Changing a nanobody against a Listeria phage head closure protein

The starting design is a 123-residue nanobody that sits against a strand and a short helix with its following loop on the target, a phage head closure protein from Listeria. The structures are predicted, and every verdict on binding comes from scoring those models, with nothing measured.

Target sequence: MNWNDEVTLVSEKLVTDEIGNQIPQSTEIKILCEKKNVTRQEFYEASTSGFKPSLVLNIHGYEYGNQTKLIFENKRYVIIRTYSIDSERLELTCERDLGER

Starting nanobody: QVQLVESGGGLAQAGGSLRLSCAASGRITDLYAVAWFRQPPGKEREFVAAGIGNFENLYYADSVKGRFTISRDNAKNTVYLQMNSLKPEDTAVYYCAARPLRAGSSASGSWYWGQGTQVTVSS

A model of the two together, with the target as the first chain:
């Protein structure tokens, strides 16, 4: 395990303000990760479901809060699959977010 | 900026119970994560239990599942680790650690740590 990289997990929720309007709220948490290569099998399986995976990261599972998006190397991604490798490691399979900046 | 103080450690017999407490300087509902780690004698610090996202997700190390329970009391602003069925291998310094929800610091990837509380379990 080589935890030399950093990733920002992003949670976006609608919250109700004082007068009842629902407004988006984004929270971010930076954690350590390990970057993995996207395998041919992962690309093929995701592509048959309409996804184009371009990033795989390992994180400590006990830092994951069910976020659906992340920022890695200043690029935005959607988390399309999570997989528990073992009791402490969680694999995130990600594709580029089409609205990314 | 987050200060954490553990208490409740001490001596226990194998099969006994202890409850650790972690008091935080800020509101615990402003924390992304609160966790317990431990450092056994001569070993590296290891994960024990965590509560994420207002404790919506709870995580436990395999070695403590079914015996330890992490919980919190928002009114008392305190996080707990209930340790049941204690074993000699649970002997360690136990640390409370936290990640703030809105960290403005560049210390990403880091936990804020308490000073630790000693737990000793005799056979």
């Amino acid at each position: 395990m080589n935890w030399n990289d950093e990733v920002t997990l992003v949670s976006e929720k609608l919250v109700t303000d004082e007068i009842g309007n629902q407004i988006p709220q984004s929270t971010e948490i930076k954690i350590l990760c390990e970057k993995k290569n996207v395998t041919r099998q992962e690309f093929y399986e995701a592509s048959t479901s309409g996804f184009k995976p371009s990033l795989v990261l390992n994180i400590h599972g006990y830092e994951y809060g069910n976020q659906t998006k992340l920022i890695f190397e200043n690029k935005r991604y959607v988390i399309i699959r999570t997989y528990s490798i073992d009791s402490e490691r969680l694999e995130l399979t990600c594709e580029r977010d089409l609205g990314e900046r | 900026q987050v200060q954490l103080v553990e208490s409740g450690g001490g001596l226990a017999q194998a099969g006994g119970s202890l409850r650790l407490s972690c008091a935080a300087s800020g509101r615990i509902t402003d924390l992304y994560a609160v966790a317990w780690f431990r450092q056994p004698p001569g070993k590296e610090r290891e994960f024990v239990a965590a509560g994420i996202g207002n404790f919506e997700n709870l995580y436990y190390a395999d070695s403590v599942k079914g015996r330890f329970t992490i919980s919190r009391d928002n009114a008392k602003n305190t996080v707990y680790l209930q340790m049941n069925s204690l074993k000699p291998e649970d002997t360690a310094v136990y640390y409370c650690a936290a990640r703030p929800l809105r960290a403005g610091s560049s210390a990403s990837g880091s936990w804020y740590w308490g000073q630790g509380t000693q737990v000793t379990v005799s056979s």

Numbering runs sequentially along each chain, without antibody conventions. The binder's framework residues F37 and F47 join CDR2 and CDR3 around target Y62 in the helix, and binder D62 hydrogen bonds to target S87. CDR1 and CDR2 reach the loop at target Y64 to Q67, while CDR3 lies along the strand at target T27 to K30. This design is the current lead, and each variant is built on and compared with whichever design holds that place.

The first variant combines Y32K, I52K, Y59Q and R99E. In CDR1, Y32 rests on target I29 and hydrogen bonds to Q67 and the backbone of E63 and G65. In CDR2, I52 and Y59 lie against target Y62, and in CDR3, R99 forms a salt bridge with target E63. The variant is far inferior by the score, with no reliable placement on the target. Glutamate beside target E63 probably repels it, though all four replacements disturb contacts.

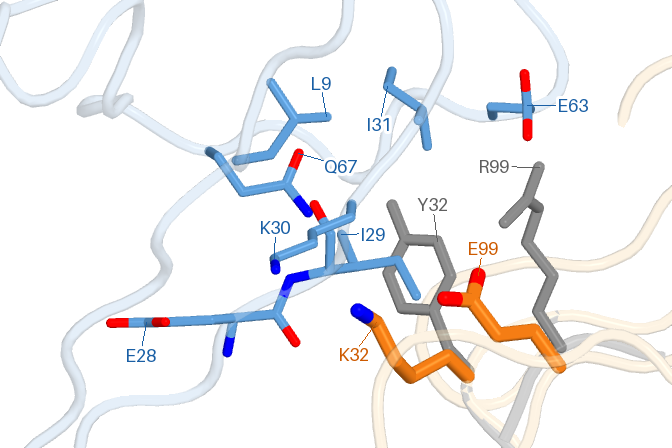
Y32K and R99E overlaid on the earlier pose near target I29, E63 and Q67, with old side chains gray, new ones orange and target residues blue. In every panel, a dashed line is a polar contact in that particular model; some don't hold up in repeat predictions, and the text doesn't count them.

Next come N57I and Y59F in CDR2. N57 hydrogen bonds to target N66, while Y59 covers target G61 and Y62 and bonds to the Y64 backbone. By the score this pair is far inferior, and its position is uncertain. Neither new side chain can hydrogen bond, which suggests that the target loop needs polar partners.

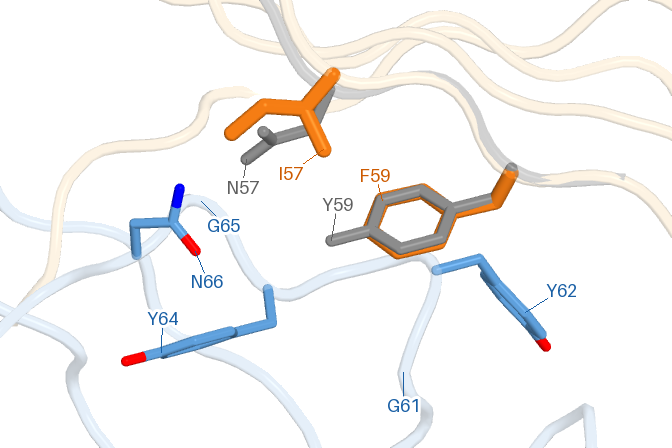
N57I and Y59F overlaid on the earlier pose beside target Y62, Y64 and N66.

Y32Q replaces the tyrosine spanning target I29 and the loop, and G109Y replaces a CDR3 glycine that grazes target K30. The result is much inferior, without a dependable pose. Glutamine may be a poor substitute for a ring against I29, or the added tyrosine may crowd the strand.

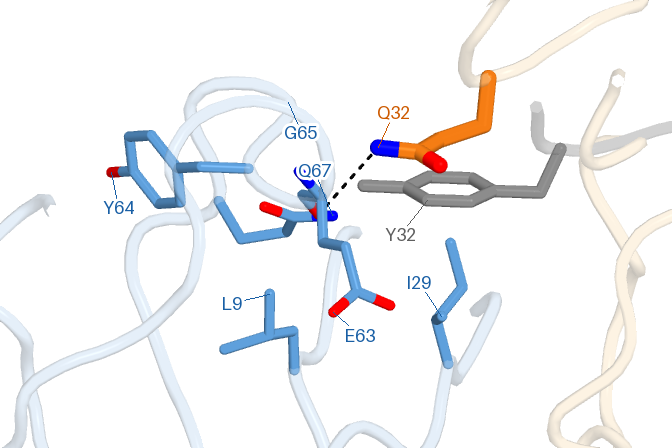
Y32Q near target I29, E63, G65 and Q67.

Another variant carries Y32F, N57R, Y59Q and S108N. The first three old residues all hydrogen bond around the target loop, whereas S108 has no steady partner. It scores as far inferior, and no convincing complex emerges. Disturbing three contacts with the loop at once is a plausible cause.

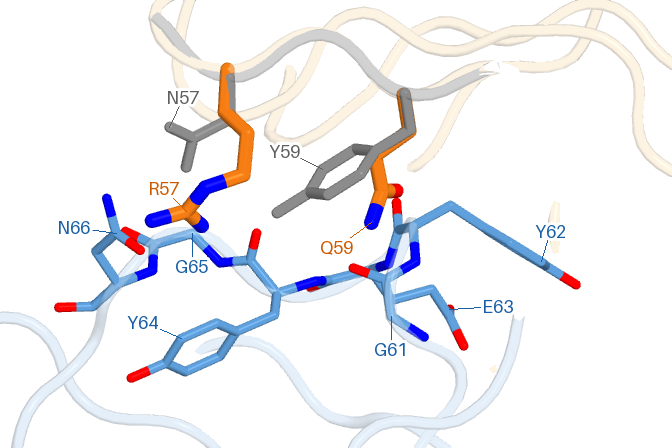
Y59Q and N57R overlaid on the earlier pose near target Y62, Y64 and N66.

I52V and L101A trim two side chains that rest on target Y62 and T27, respectively. This variant is superior by the score and becomes the current lead. V52 only brushes target Y62 to G65, and A101 brushes E28 and I29, but binder N57 gains a hydrogen bond to the target Y64 backbone. Less bulk may let CDR2 settle against the loop, although the two effects cannot be separated.

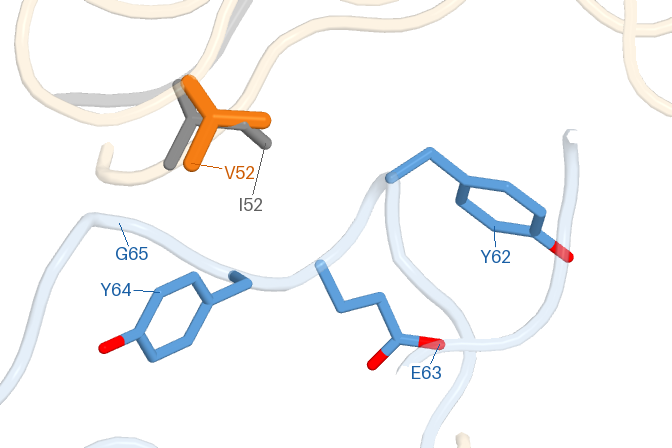
I52V beside target Y62, E63, Y64 and G65.

A33L enlarges a CDR1 alanine with no steady contact. It comes with R99K, where the arginine bonds to target E63 and the K30 backbone. The pair proves superior, so both replacements join the current lead. L33 now leans on target E63, and K99 keeps both polar interactions while also lying against target I29. The likely benefit is a fuller fit between strand and helix with the charge pairing preserved.

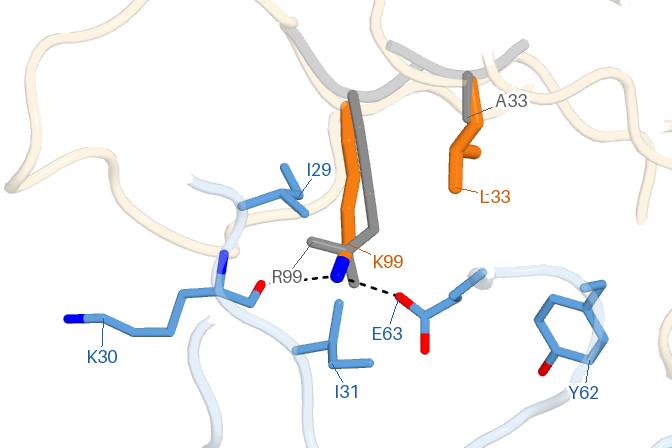
R99K and A33L near target I29, K30 and E63.

V52F changes the valine skimming target Y62 to G65, and S106K changes a CDR3 serine without a regular partner. The score rates this far inferior, and the binder finds no clear pose. A ring at 52 may be too large, which would fit the earlier result with valine, but the lysine could also contribute.

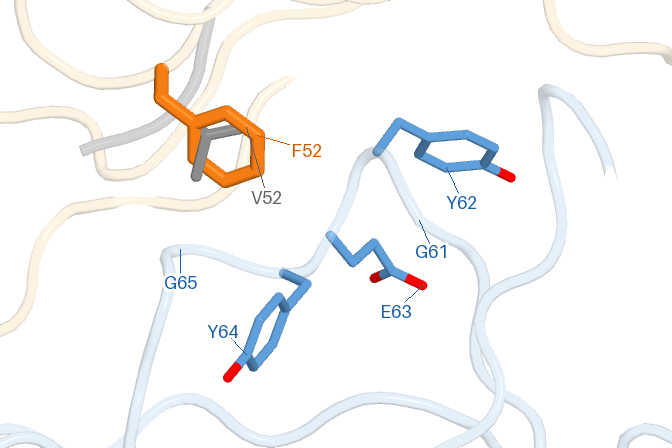
V52F beside target Y62, Y64 and G65.

Y32T shortens the tyrosine that bonds to target E63, G65 and Q67, while S105N alters a CDR3 residue with no lasting contact. This variant is inferior by a wide margin. T32 still touches target I29 but makes none of those hydrogen bonds, and N105 finds no partner. Binder L33 and V52 pick up target I29 and G65, while F47 and W111 lose target E88 and Y62. Threonine appears too short to tie strand and loop together.

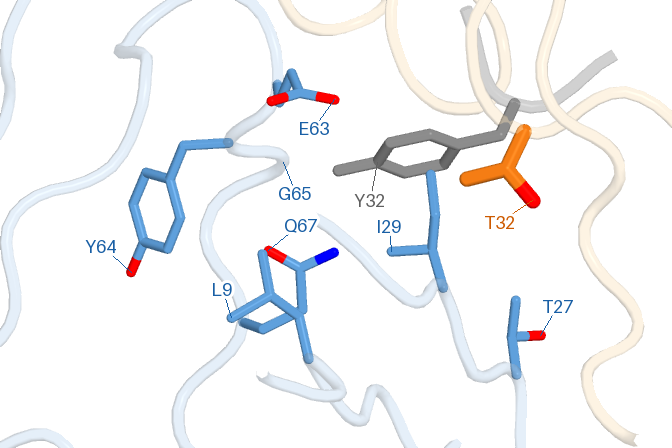
Y32T near target I29, E63, G65 and Q67.

Y32H, L33F, P100W and S108V arrive together. Y32 bridges the target's strand and loop, L33 lies on target E63, and P100 and S108 lightly touch target I29 and K30. The combination is far inferior by the score, with no trustworthy pose. Larger rings at 33 and 100 may overcrowd the site, and histidine lacks tyrosine's reach.

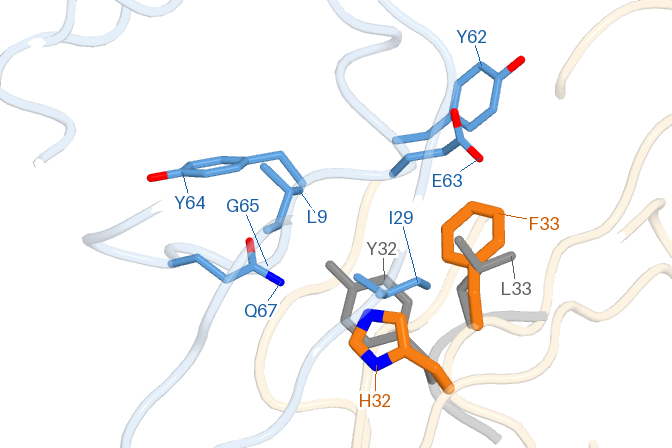
Y32H and L33F near target I29, Y62, E63 and Q67.

Y32F removes the hydroxyl from that bridging tyrosine, and N57P replaces the asparagine bonded to target N66 and the Y64 backbone. By the score, the variant is much inferior. F32 keeps target I29 but loses its hydrogen bonds, and P57 merely skims the loop. Binder R102 gains a backbone bond to target E28, evidently too little to compensate. Ring packing alone seems unable to replace the polar contacts.

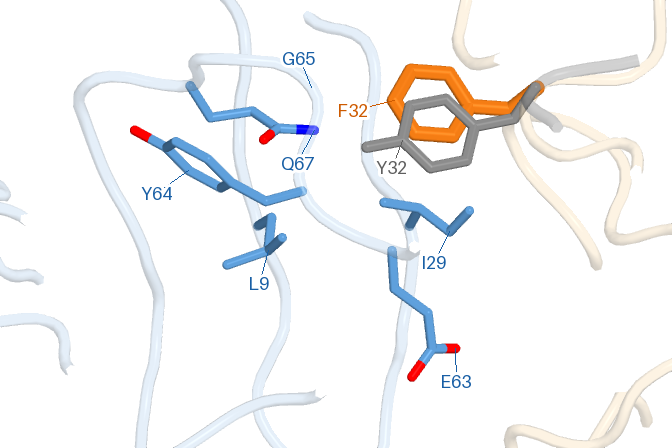
Y32F near target I29, E63, G65 and Q67.

L33F and S105N now appear as a pair, changing the leucine on target E63 and a serine without steady contact. They come out far inferior, with the placement unresolved. Phenylalanine may not fit beside the helix, but both replacements have featured in inferior variants, so the cause stays open.

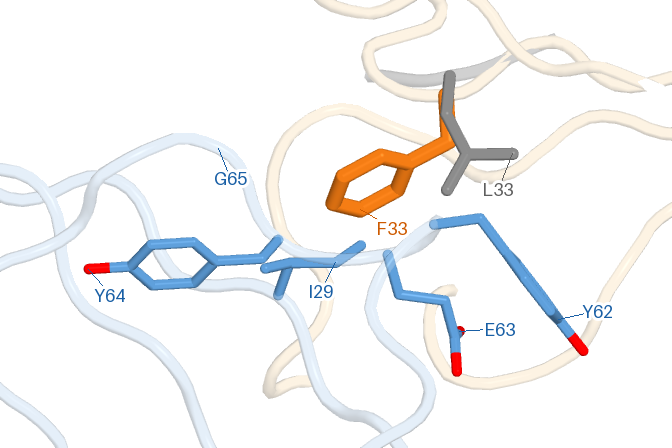
L33F overlaid on the earlier pose near target I29, Y62 and E63.

A50V, S105T, S106G and S108L change residues with little direct involvement. A50 grazes target Y62, S108 grazes target K30, and the other two have no stable contacts. The variant is far inferior by the score and has no credible pose. The old contacts do not explain this, though crowding or a reshaped CDR3 could.

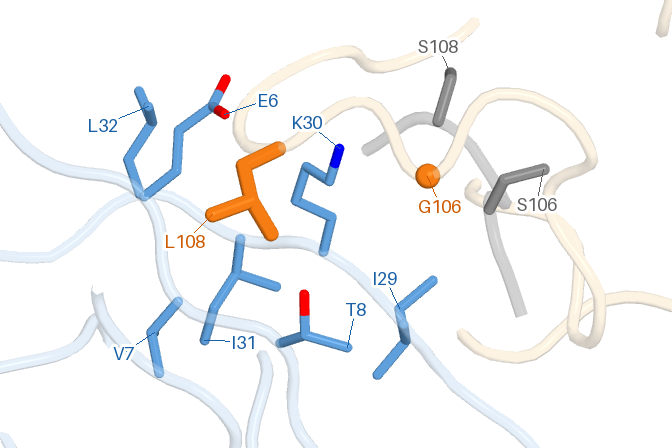
S108L and S106G overlaid on the earlier pose near target E6, K30 and I31.

N57Y replaces the asparagine bonded to target Y64 and N66, and K99S replaces the lysine engaging target I29, K30 and E63. The score places this variant far below the current lead. Y57 lies on target G65 and N66 and keeps the N66 bond, but loses the one to Y64. S99 holds nothing steadily, and binder Y59 leaves target G61. Losing the long, positive side chain is probably a substantial part of the cost.

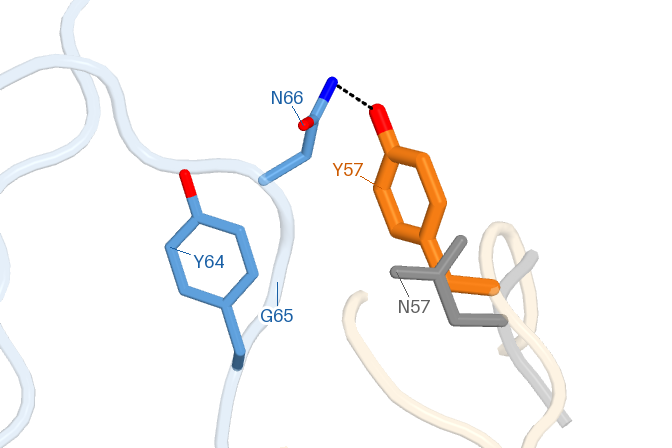
N57Y beside target Y64, G65 and N66.

Y32V, L33M, N57R and Y59N change the leucine on target E63 and all three residues that hydrogen bond to the target loop. This set is far inferior, and the model cannot place it with confidence. Removing both tyrosines probably sacrifices packing and backbone recognition together.

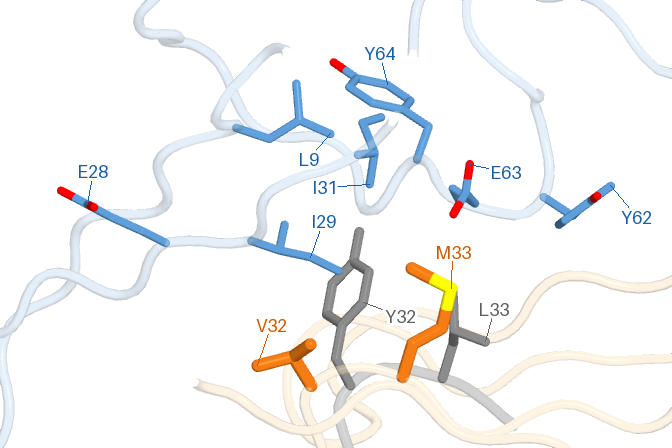
Y32V and L33M near target I29, Y62 and E63.

With Y59V and G109K, the changes fall on the tyrosine over target G61 and Y62 and the glycine close to target K30. The outcome is far inferior by the score, with no settled pose. Valine cannot supply tyrosine's bond to the target Y64 backbone, and the new lysine may be repelled by K30.

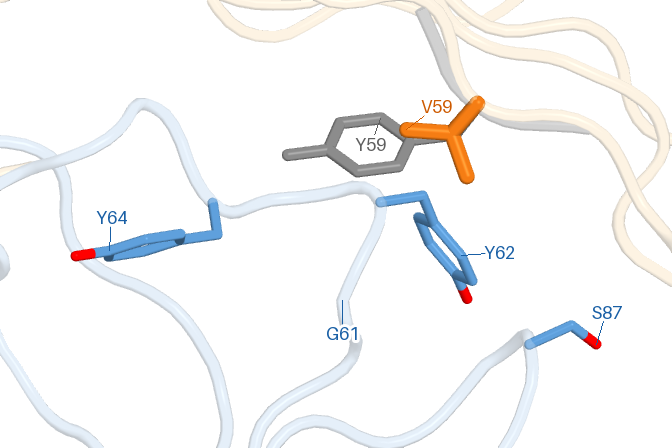
Y59V overlaid on the earlier pose near target G61, Y62 and Y64.

L33I swaps the leucine on target E63 for its isomer, and A101N changes an alanine that by now has no steady contact. The variant is about level by the score, so the current lead stays. I33 keeps the E63 contact and N101 brushes target E28 and I29. Binder A107 gains target E6, K30 and I31, while W111 loses target Y62, and these shifts may cancel out.

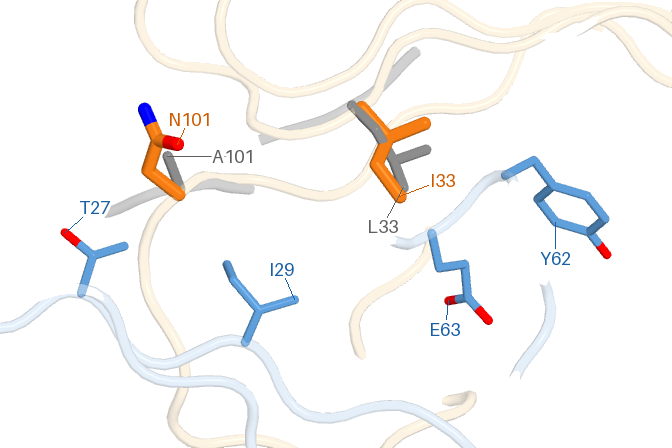
L33I and A101N near target T27, I29 and E63.

K99R restores arginine where lysine engages target I29, K30 and E63, and G109A adds a methyl group near target K30. This pair is far inferior by the score. R99 makes the same contacts as lysine, A109 has no steady partner, and binder A107 gains target I31 and L32. The contacts offer no clear explanation, though a subtle change in CDR3 shape is possible.

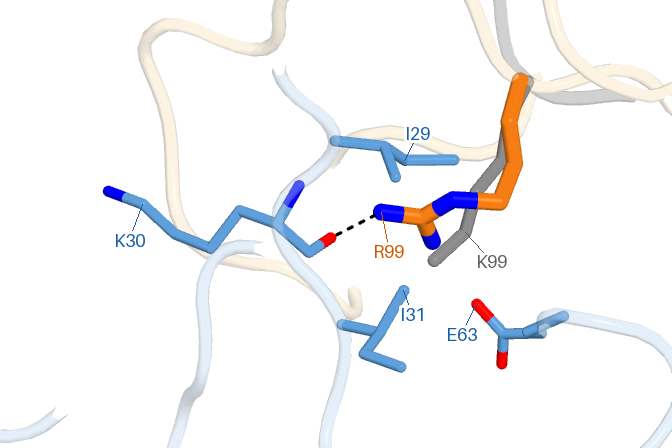
K99R near target I29, K30, I31 and E63.

R102S, G109P, S110D and W111Y all fall in CDR3. R102 and S110 lack steady contacts, G109 grazes target K30, and W111 rests on target Y62 and E63. The variant is superior by the score and takes over as the current lead. S102 hydrogen bonds to the target E28 backbone, P109 nestles against target E6, K30, I31 and L32, and Y111 both touches and hydrogen bonds to target E63. D110 has no regular partner, while binder A107's backbone gains a bond to target K30. Proline may hold CDR3 in a shape that suits the strand, but no replacement is tested alone.

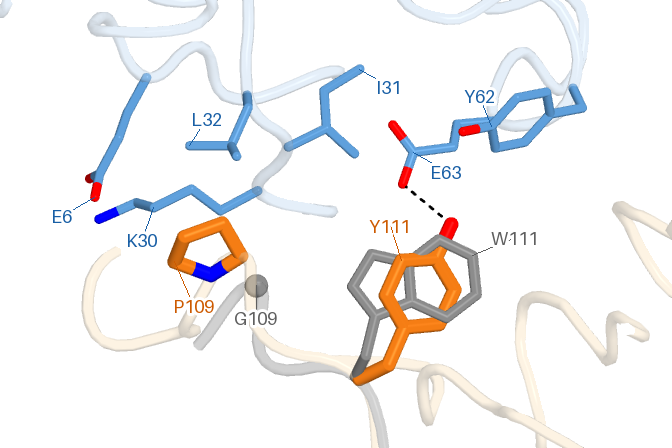
G109P and W111Y near target E6, K30, I31, L32 and E63.

That design is the best overall, far superior to the start by the score, with a confidently predicted interface. It carries A33L, I52V, R99K, L101A, R102S, G109P, S110D and W111Y.

Final nanobody: QVQLVESGGGLAQAGGSLRLSCAASGRITDLYLVAWFRQPPGKEREFVAAGVGNFENLYYADSVKGRFTISRDNAKNTVYLQMNSLKPEDTAVYYCAAKPASAGSSASPDYYWGQGTQVTVSS

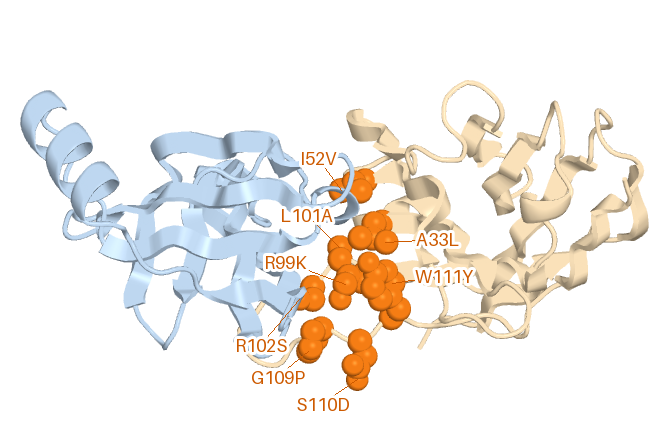
The final complex, with the target pale blue, the binder pale orange and the side chains that differ from the start as orange spheres.

For this target, the predictions favor a binder that surrounds target Y62 with aromatic rings, here F37, F47 and Y59, and offers hydrogen bonds to the loop beyond it. Tyrosines at binder 32 and 59 combine packing with backbone bonding, and asparagine at 57 serves target Y64 and N66. Every variant changing one of these three is far inferior, though always with other replacements present.

Near target E63, the models favor leucine or isoleucine at binder 33 and tyrosine at 111. They also favor lysine at 99, which in the final model keeps its bond to the target K30 backbone but no longer shows the salt bridge. Along the strand, they prefer proline at 109 and hydrogen bonds from binder 102, 105 and 107 to target E28 and K30, with modest side chains at 52 and 101. The predictions argue against phenylalanine at 33 or 52, a short or acidic residue at 99, and giving up the polar groups that face the target loop.